Reshaping a nanobody against the co-chaperone Jac1

The target is the mitochondrial J-type co-chaperone Jac1 of Schizosaccharomyces pombe: FHSSSCQSEAKNFYKQFEGDISDPPPKGPFDIDLGALKSSYLRKMKTLHPDVAQGKDAALAQRDSAELSKAYNTLKAPLTRAEYILQLQGINPVSEDISNSDPEFLMEIMDVHENISASRDSPEKLLQLSQENQGRKVQEINEIRKAMESSNWDSALLYVNRLRYWNTIDKILHDL

The starting binder is a nanobody of 119 residues: EVQLVESGGGLVQPGGSLTLSCAASGFTFSSNMMAWYRQAPGKKRELVAGITSGGSTVYADSVKGRFTISRDNAKNSVYLQMNSLRAEDTAVYYCATRTWGKYTYMDVWGQGTLVTVSS

Here is the predicted structure of the unmutated complex.
């Protein structure tokens, strides 16, 4: 009997914080109250700390604490949260068939890389490019929110792929 | 005010050629990517060709090898050379750009110029 395509309710990341955050789209909003999420995470981690658990319970607490940390780190960031929601819908968030065959998007990416290369010796221009890239990320997150809350999963996947690229651009700009 | 004005459309026979022009004003032309889109009756507007601020180009598969986009920053103009025209190239062609602070779609469009390829 195969259970890998159905995440157990104990392993659903939203269920780890049940009562403290809303359900995922389409039932609930895409946005999460990050303060509530962090508070829930810290409270639950306190009861799972190895110093509190003993024997067999200590080994289970270590595994459960690792699972809770993974859930928290996944849900706190918009990109990984969106990827996880797509996985809950049975959609591979990194499918090659949906990524980067779009010449319009390719043109955008090429233009951004050219501007970064041309601005490498100007901290002021690099800061401006970073600010522009934050604008790109906000715009993609808004489109992800709209798509997921209307159950438009093809659009959600499209915008998740775009957000992933802009996160990579952030890393490039940060490492300069 | 940002404006894009296309010209050069017309009636042409299959196998013929046309050059479309787009004059731009109201923004720093050399800093912006430029693109040509087209829309045939009953179809969605589609990218034909794009050119980055640095001069790199992209093309839709349906026009590769036949169409060439270019820009002249001194004249604030972008051009589309269309060769080996086919009936399926019949459409209204639009010049478009993305202004500063717009990131997910083209936000300035010309009025369009009609290209009809017919025998």
């Amino acid at each position: 009997f195969h259970s890998s395509s159905c995440q157990s309710e104990a392993k659903n990341f939203y269920k780890q914080f049940e009562g403290d955050i809303s359900d995922p789209p389409p039932k609930g909003p895409f946005d999460i109250d990050l303060g509530a999420l962090k508070s829930s995470y810290l409270r639950k981690m306190k009861t799972l700390h190895p110093d509190v658990a003993q024997g067999k319970d200590a080994a289970l607490a270590q595994r459960d604490s690792a699972e809770l940390s993974k859930a928290y780190n996944t849900l706190k960031a918009p990109l990984t949260r969106a990827e996880y929601i797509l996985q809950l819908q049975g959609i591979n968030p990194v499918s090659e068939d949906i990524s980067n065959s779009d010449p319009e998007f390719l043109m955008e990416i090429m233009d951004v890389h050219e501007n970064i290369s041309a601005s490498r010796d100007s901290p002021e221009k690099l800061l401006q490019l970073s600010q522009e890239n934050q604008g790109r990320k906000v715009q993609e997150i808004n489109e992800i929110r709209k798509a997921m809350e209307s159950s438009n999963w093809d659009s959600a996947l499209l915008y998740v792929n775009r957000l992933r690229y802009w996160n990579t651009i952030d890393k490039i700009l940060h490492d300069l | 005010e940002v404006q894009l004005v296309e010209s050069g459309g017309g009636l042409v026979q299959p196998g013929g050629s046309l050059t479309l022009s787009c004059a731009a004003s109201g923004f720093t032309f050399s800093s912006n990517m430029m693109a040509w889109y087209r829309q045939a009756p009953g179809k969605k507007r589609e990218l034909v060709a794009g050119i980055t601020s640095g001069g790199s180009t992209v093309y839709a598969d349906s026009v590769k090898g036949r169409f060439t986009i270019s820009r002249d920053n001194a004249k604030n103009s972008v051009y589309l050379q269309m060769n080996s025209l086919r009936a399926e190239d019949t459409a209204v062609y639009y010049c478009a750009t993305r202004t500063w602070g717009k990131y997910t779609y083209m936000d300035v469009w010309g009025q369009g110029t009609l290209v009809t390829v017919s025998s």

The site is helical and acidic. Target Pro103, Met107 and Met110 offer nonpolar surface amid Glu104, Glu108, Asp111 and Glu114, and a second target stretch includes Glu132 and Gly135. The nanobody meets the site with its three loops, CDR1 to CDR3, and part of its framework. Numbering is sequential along each chain, and residues belong to the binder unless assigned to the target. All structures and binding outcomes here are computed predictions, not measurements.

The first design changes Gly54 to Ser, Val58 to Leu, Arg98 to His and Trp100 to Gln, and the predicted verdict is strongly unfavorable against the parent, the best design so far. In the parent, the Gly54 backbone hydrogen-bonds to target Glu114, Val58 rests on target Met107, Arg98 forms a salt bridge with target Glu108, and Trp100 lies against target Gln128 and Glu132. The variant cannot be placed reliably on the target, and no single change can be blamed.

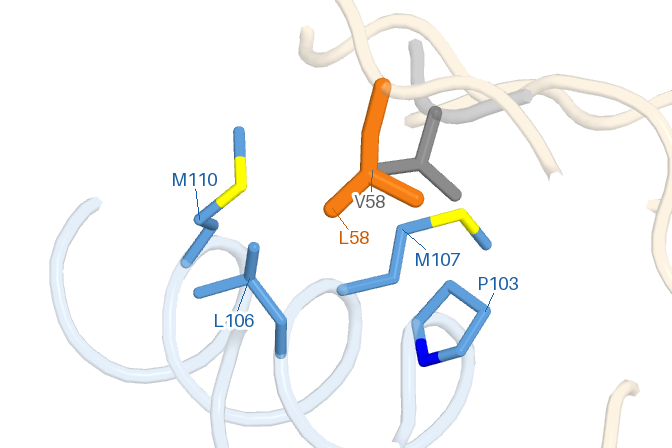
Val58 to Leu near target Pro103, Met107 and Met110, with the old side chain gray, the new one orange and target residues blue. Each close-up shows one of several predicted models, with close polar atoms joined by dashes; some don't hold up in repeat predictions, and the text doesn't count them.

The binder with Met34 to Leu, Ala60 to Met, Thr99 to Val and Met106 to Phe is predicted to outbind the parent slightly. Met106 only grazes target Met107, whereas the phenylalanine ring packs against it, a common pairing of aromatic ring and sulfur. Position 34 stays marginal, and positions 60 and 99 make no lasting contact. The credit cannot be divided, and all four changes enter the new parent.

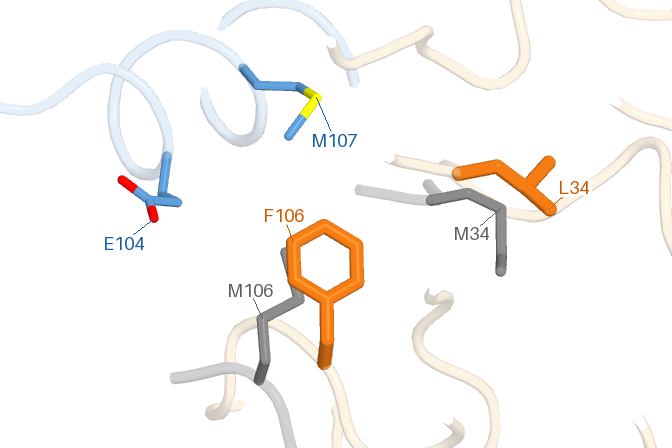
Met106 to Phe and Met34 to Leu, with target Glu104 and Met107.

If Val99 changes to Thr and Val108 to Tyr, the prediction is that binding probably weakens. Neither position holds a target contact before or after. Elsewhere some contacts form, while Thr52 leaves target Met110 and Tyr103 leaves target Gly135, so any effect seems indirect. The parent stays.

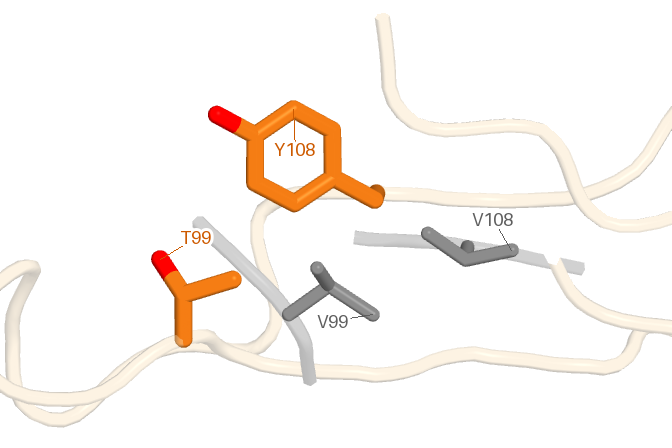
Val99 to Thr and Val108 to Tyr, with no target residue near enough to draw.

With Thr97 to Ala, Val99 to Thr and Phe106 to Met in place, the modelled binder appears to match the parent. Positions 97 and 99 remain off the interface. Position 106 gives up its packing against target Met107 at no evident net cost, suggesting that the ring is dispensable. The parent is kept.

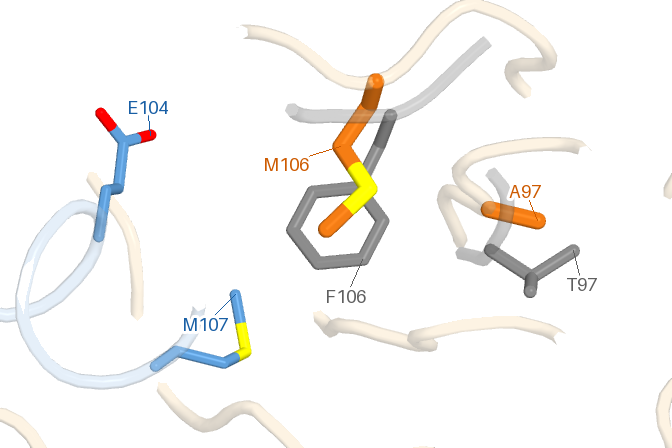
Phe106 to Met and Thr97 to Ala, with target Glu104 and Met107.

For Arg98 to Ala with Tyr103 to His, the predicted verdict is unfavorable. Alanine removes a positive charge near target Arg136, but also the salt bridge to target Glu108. Tyr103 spans target Gly135, Arg136 and Gln139, while the smaller histidine keeps only the glycine, hydrogen-bonding to its backbone. New hydrogen bonds from Thr104 and Tyr105 apparently fail to compensate, and both changes are dropped.

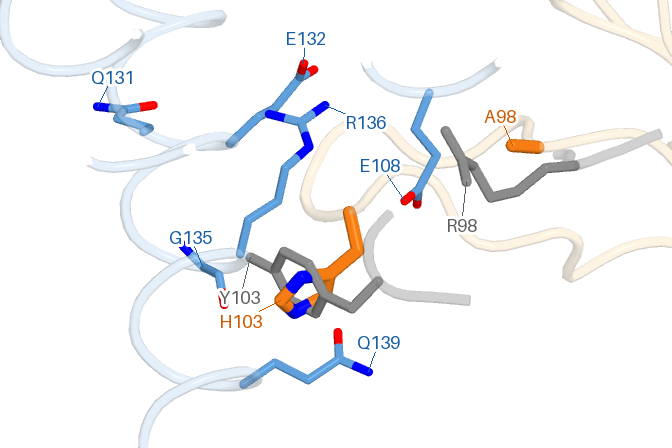
Tyr103 to His and Arg98 to Ala, with target Glu108, Gly135, Arg136 and Gln139.

The binder with Met33 to Tyr, Gly101 to Ser and Phe106 to Met is predicted to outbind the parent. Tyr33 covers target Met107 and Asp111 as methionine does, but a rigid ring with a polar tip may suit this mixed surface better. Ser101 and Met106 make no lasting contact. CDR3 also shifts, with Trp100 settling against target Glu132 and Gly135, and Arg98 no longer near the like charge of target Arg136. Any of these could contribute, and this design becomes the parent.

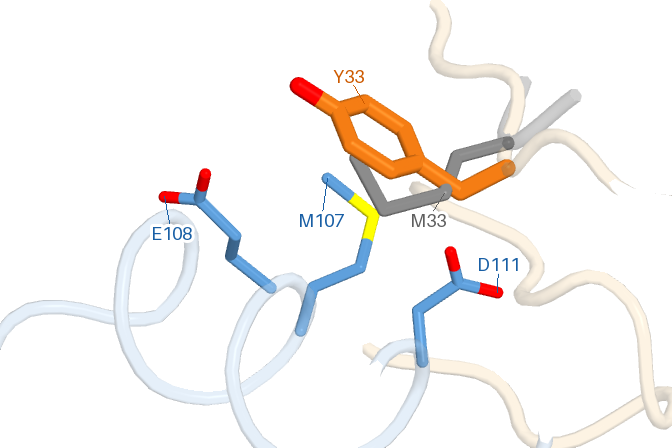
Met33 to Tyr, with target Met107, Glu108 and Asp111.

If Asn32 changes to Trp, the binder is expected to bind slightly less strongly. Asparagine only brushes target Asp111, whereas tryptophan lies against target Asp111, Asn115, Leu129 and Glu132 and hydrogen-bonds to the last. However, the Ser31 backbone loses its hydrogen bond to target Asn115. That loss, or the cost of shielding acidic groups from water, may outweigh the added contact. Asn32 stays.

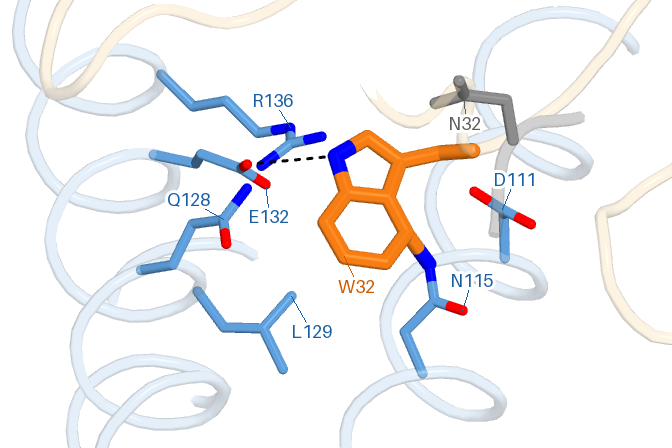
Asn32 to Trp, with target Asp111, Asn115, Leu129 and Glu132.

With Asn32 to Arg and Thr104 to Gly in place, predicted binding is about level with the parent. Arg32 gains a salt bridge to target Glu132, and Gly104 just reaches target Gly135. Meanwhile Arg98 loses its bridge to target Glu108, and Lys102 its backbone hydrogen bond to target Glu132. Gains and losses plausibly cancel, and the parent stands.

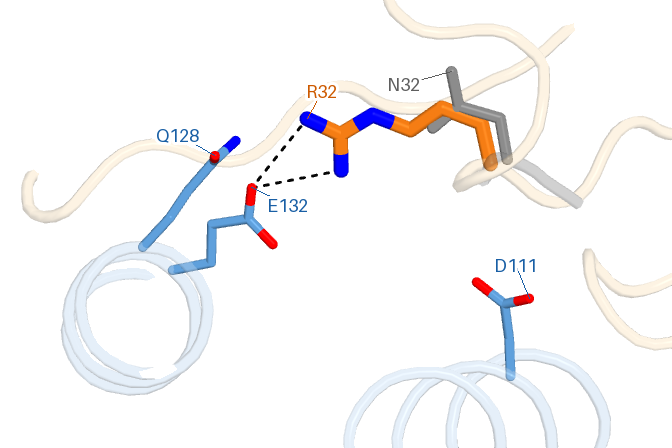
Asn32 to Arg, with target Asp111, Gln128 and Glu132.

For Tyr33 to Trp with Ser101 to Thr, the computed verdict is neutral. Tryptophan keeps the packing against target Met107 and Asp111 and adds a hydrogen bond to target Glu108, while position 101 remains out of contact. Losses elsewhere, including the bond from Ser53 to target Asn115, may offset this. The parent is unchanged.

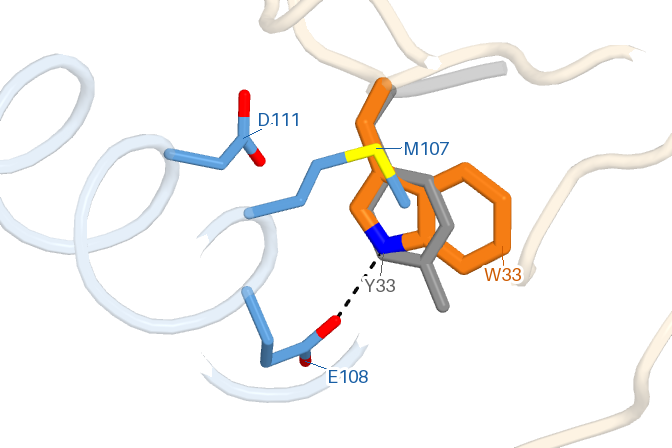
Tyr33 to Trp, with target Met107, Glu108 and Asp111.

The binder with Ser31 to Arg, Asn32 to Tyr and Tyr33 to Trp is predicted to outbind the parent slightly. Position 31 trades its backbone hydrogen bond to target Asn115 for packing there and a salt bridge to target Glu132. Tyr32 only skims target Asp111, and Trp33 covers the same residues as tyrosine. A long, positive side chain reaching an acidic surface is a plausible cause, though it is not tested alone. All three changes carry forward.

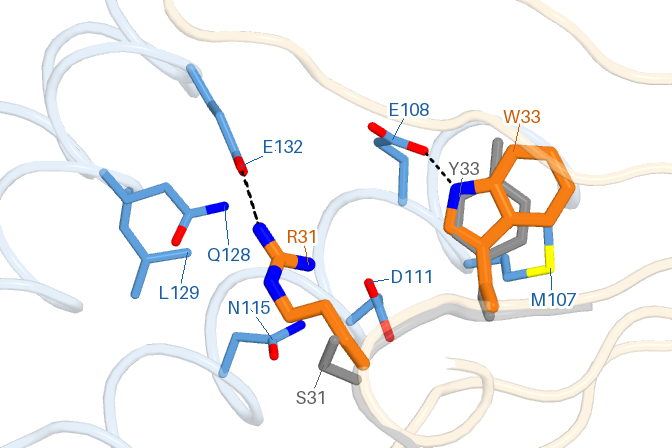
Tyr33 to Trp and Ser31 to Arg, with target Met107, Asp111, Asn115 and Glu132.

If Arg31 changes to Glu, Tyr32 to Asn and Trp33 to Tyr, binding is expected to weaken slightly. The reversed charge at position 31 loses target Glu132 and pairs with target Lys125 instead, which may soften the loss. Asn32 makes no lasting contact, and Tyr33 preserves the ring's packing. The parent is retained.

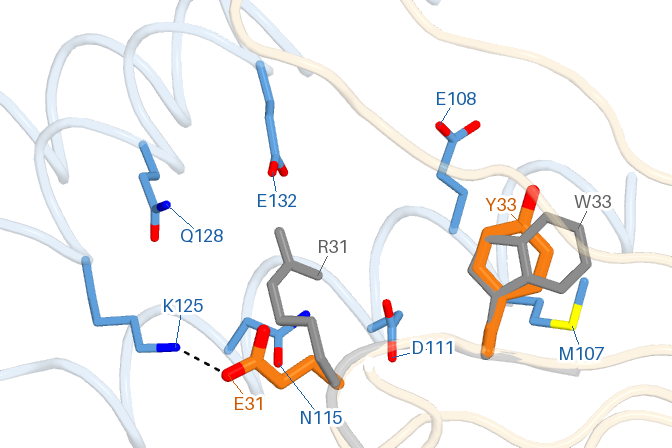
Arg31 to Glu and Trp33 to Tyr, with target Met107, Asp111, Lys125 and Glu132.

With Arg31 to Ser, Tyr32 to Arg and Trp33 to Tyr in place, the modelled binder appears to match the parent. Ser31 recovers its backbone bond to target Asn115, Tyr33 still covers target Met107, and Arg32 takes over the salt bridge to target Glu132. Either position seems able to supply the charge, and the parent stays.

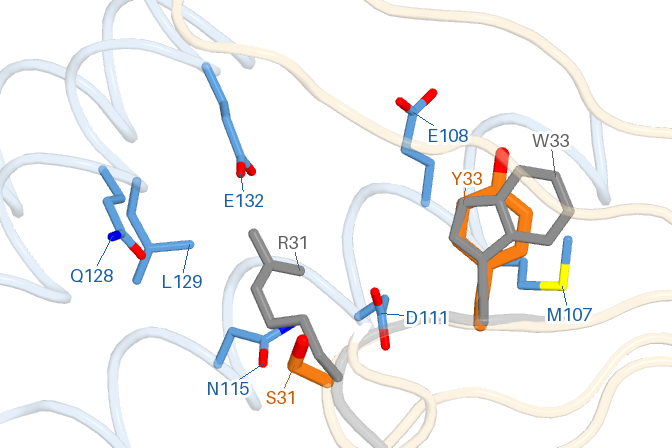
Trp33 to Tyr and Arg31 to Ser, with target Met107, Asn115 and Glu132.

For Gly50 to Ile with Trp100 to Lys, the predicted verdict is strongly unfavorable. In the parent, Gly50 lies just within reach of target Met107, and Trp100 spreads over target Glu132, Gly135 and Arg136. Isoleucine may crowd the interface, and lysine lacks a broad ring while bringing charge toward target Arg136. No dependable bound structure emerges to test either idea, and both changes are discarded.

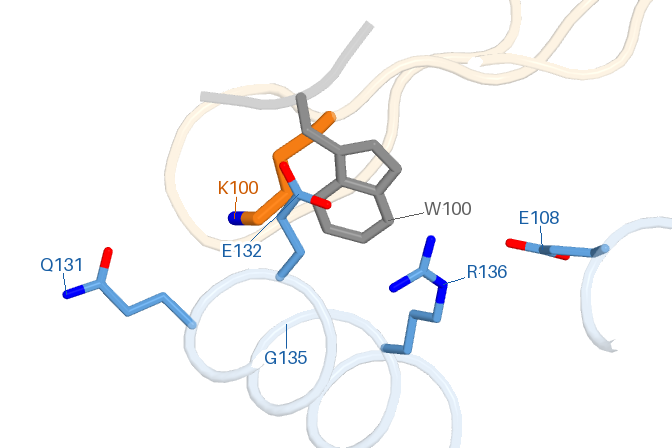
Trp100 to Lys, with target Glu132, Gly135 and Arg136.

The binder with Arg31 to Ser, Leu34 to Met and Ala35 to Ser is predicted to underperform the parent. The salt bridge to target Glu132 disappears with no neighboring arginine to replace it, and Ser31 hardly reaches target Asn115. Positions 34 and 35 only graze target Met107 before and after, though they might affect how the loop sits. The parent is kept.

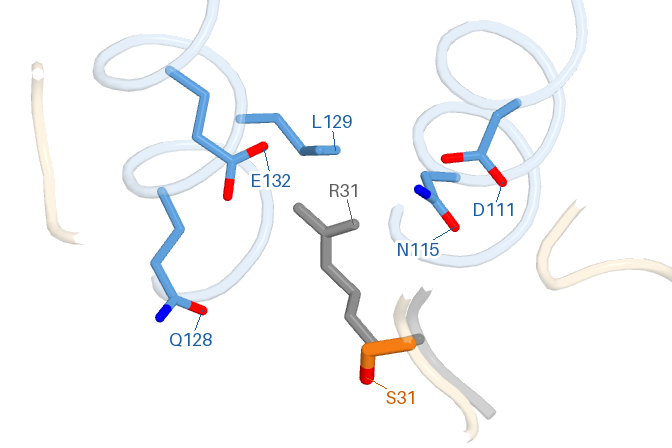
Arg31 to Ser, with target Asn115 and Glu132.

If Arg98 changes to Tyr, the binder is expected to bind less strongly. In this parent Arg98 only brushes target Glu108, and tyrosine only brushes target Glu104, so direct contacts explain little. Arg31 and Ser53 both lose contact with target Asn115, hinting that arginine helps seat the binder, perhaps through attraction to the acidic surface. Arg98 stays.

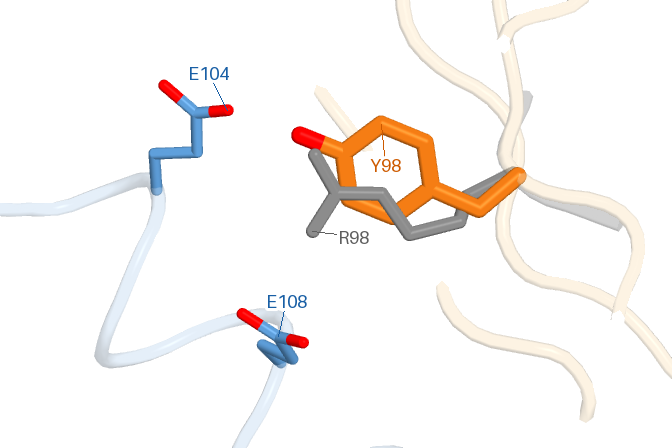
Arg98 to Tyr, with target Glu104 and Glu108.

The best design overall carries Ser31 to Arg, Asn32 to Tyr, Met33 to Trp, Met34 to Leu, Ala60 to Met, Thr99 to Val and Gly101 to Ser. It is predicted to bind far better than the start, through a confidently modelled interface.

Its sequence is: EVQLVESGGGLVQPGGSLTLSCAASGFTFSRYWLAWYRQAPGKKRELVAGITSGGSTVYMDSVKGRFTISRDNAKNSVYLQMNSLRAEDTAVYYCATRVWSKYTYMDVWGQGTLVTVSS

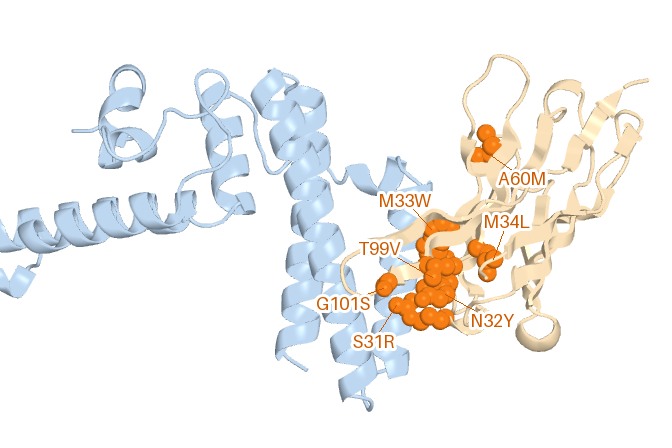
The final complex, with the target pale blue, the binder pale orange and side chains that differ from the start as orange spheres.

The predictions favor an aromatic ring, Tyr or Trp, at position 33 over target Met107 and Asp111, and more modestly an arginine at 31 or 32 that reaches target Glu132. They favor keeping Arg98, and Trp100 against target Glu132, Gly135 and Arg136, although Trp100 is only ever replaced alongside other changes.

The modelled interface also rests on small CDR2 residues, with Thr52, Ser53, Gly54 and Ser56 supplying hydrogen bonds to target Asp111, Glu114 and Asn115. Tyr37 bonds to target Glu104, nonpolar Leu47 and Val58 cover target Pro103, and Lys102 and Tyr103 lie against target Gln131. The predictions discourage tryptophan at 32 and, less certainly, added bulk at Gly50 or Gly54. A new contact seems to offer little when it displaces an existing one.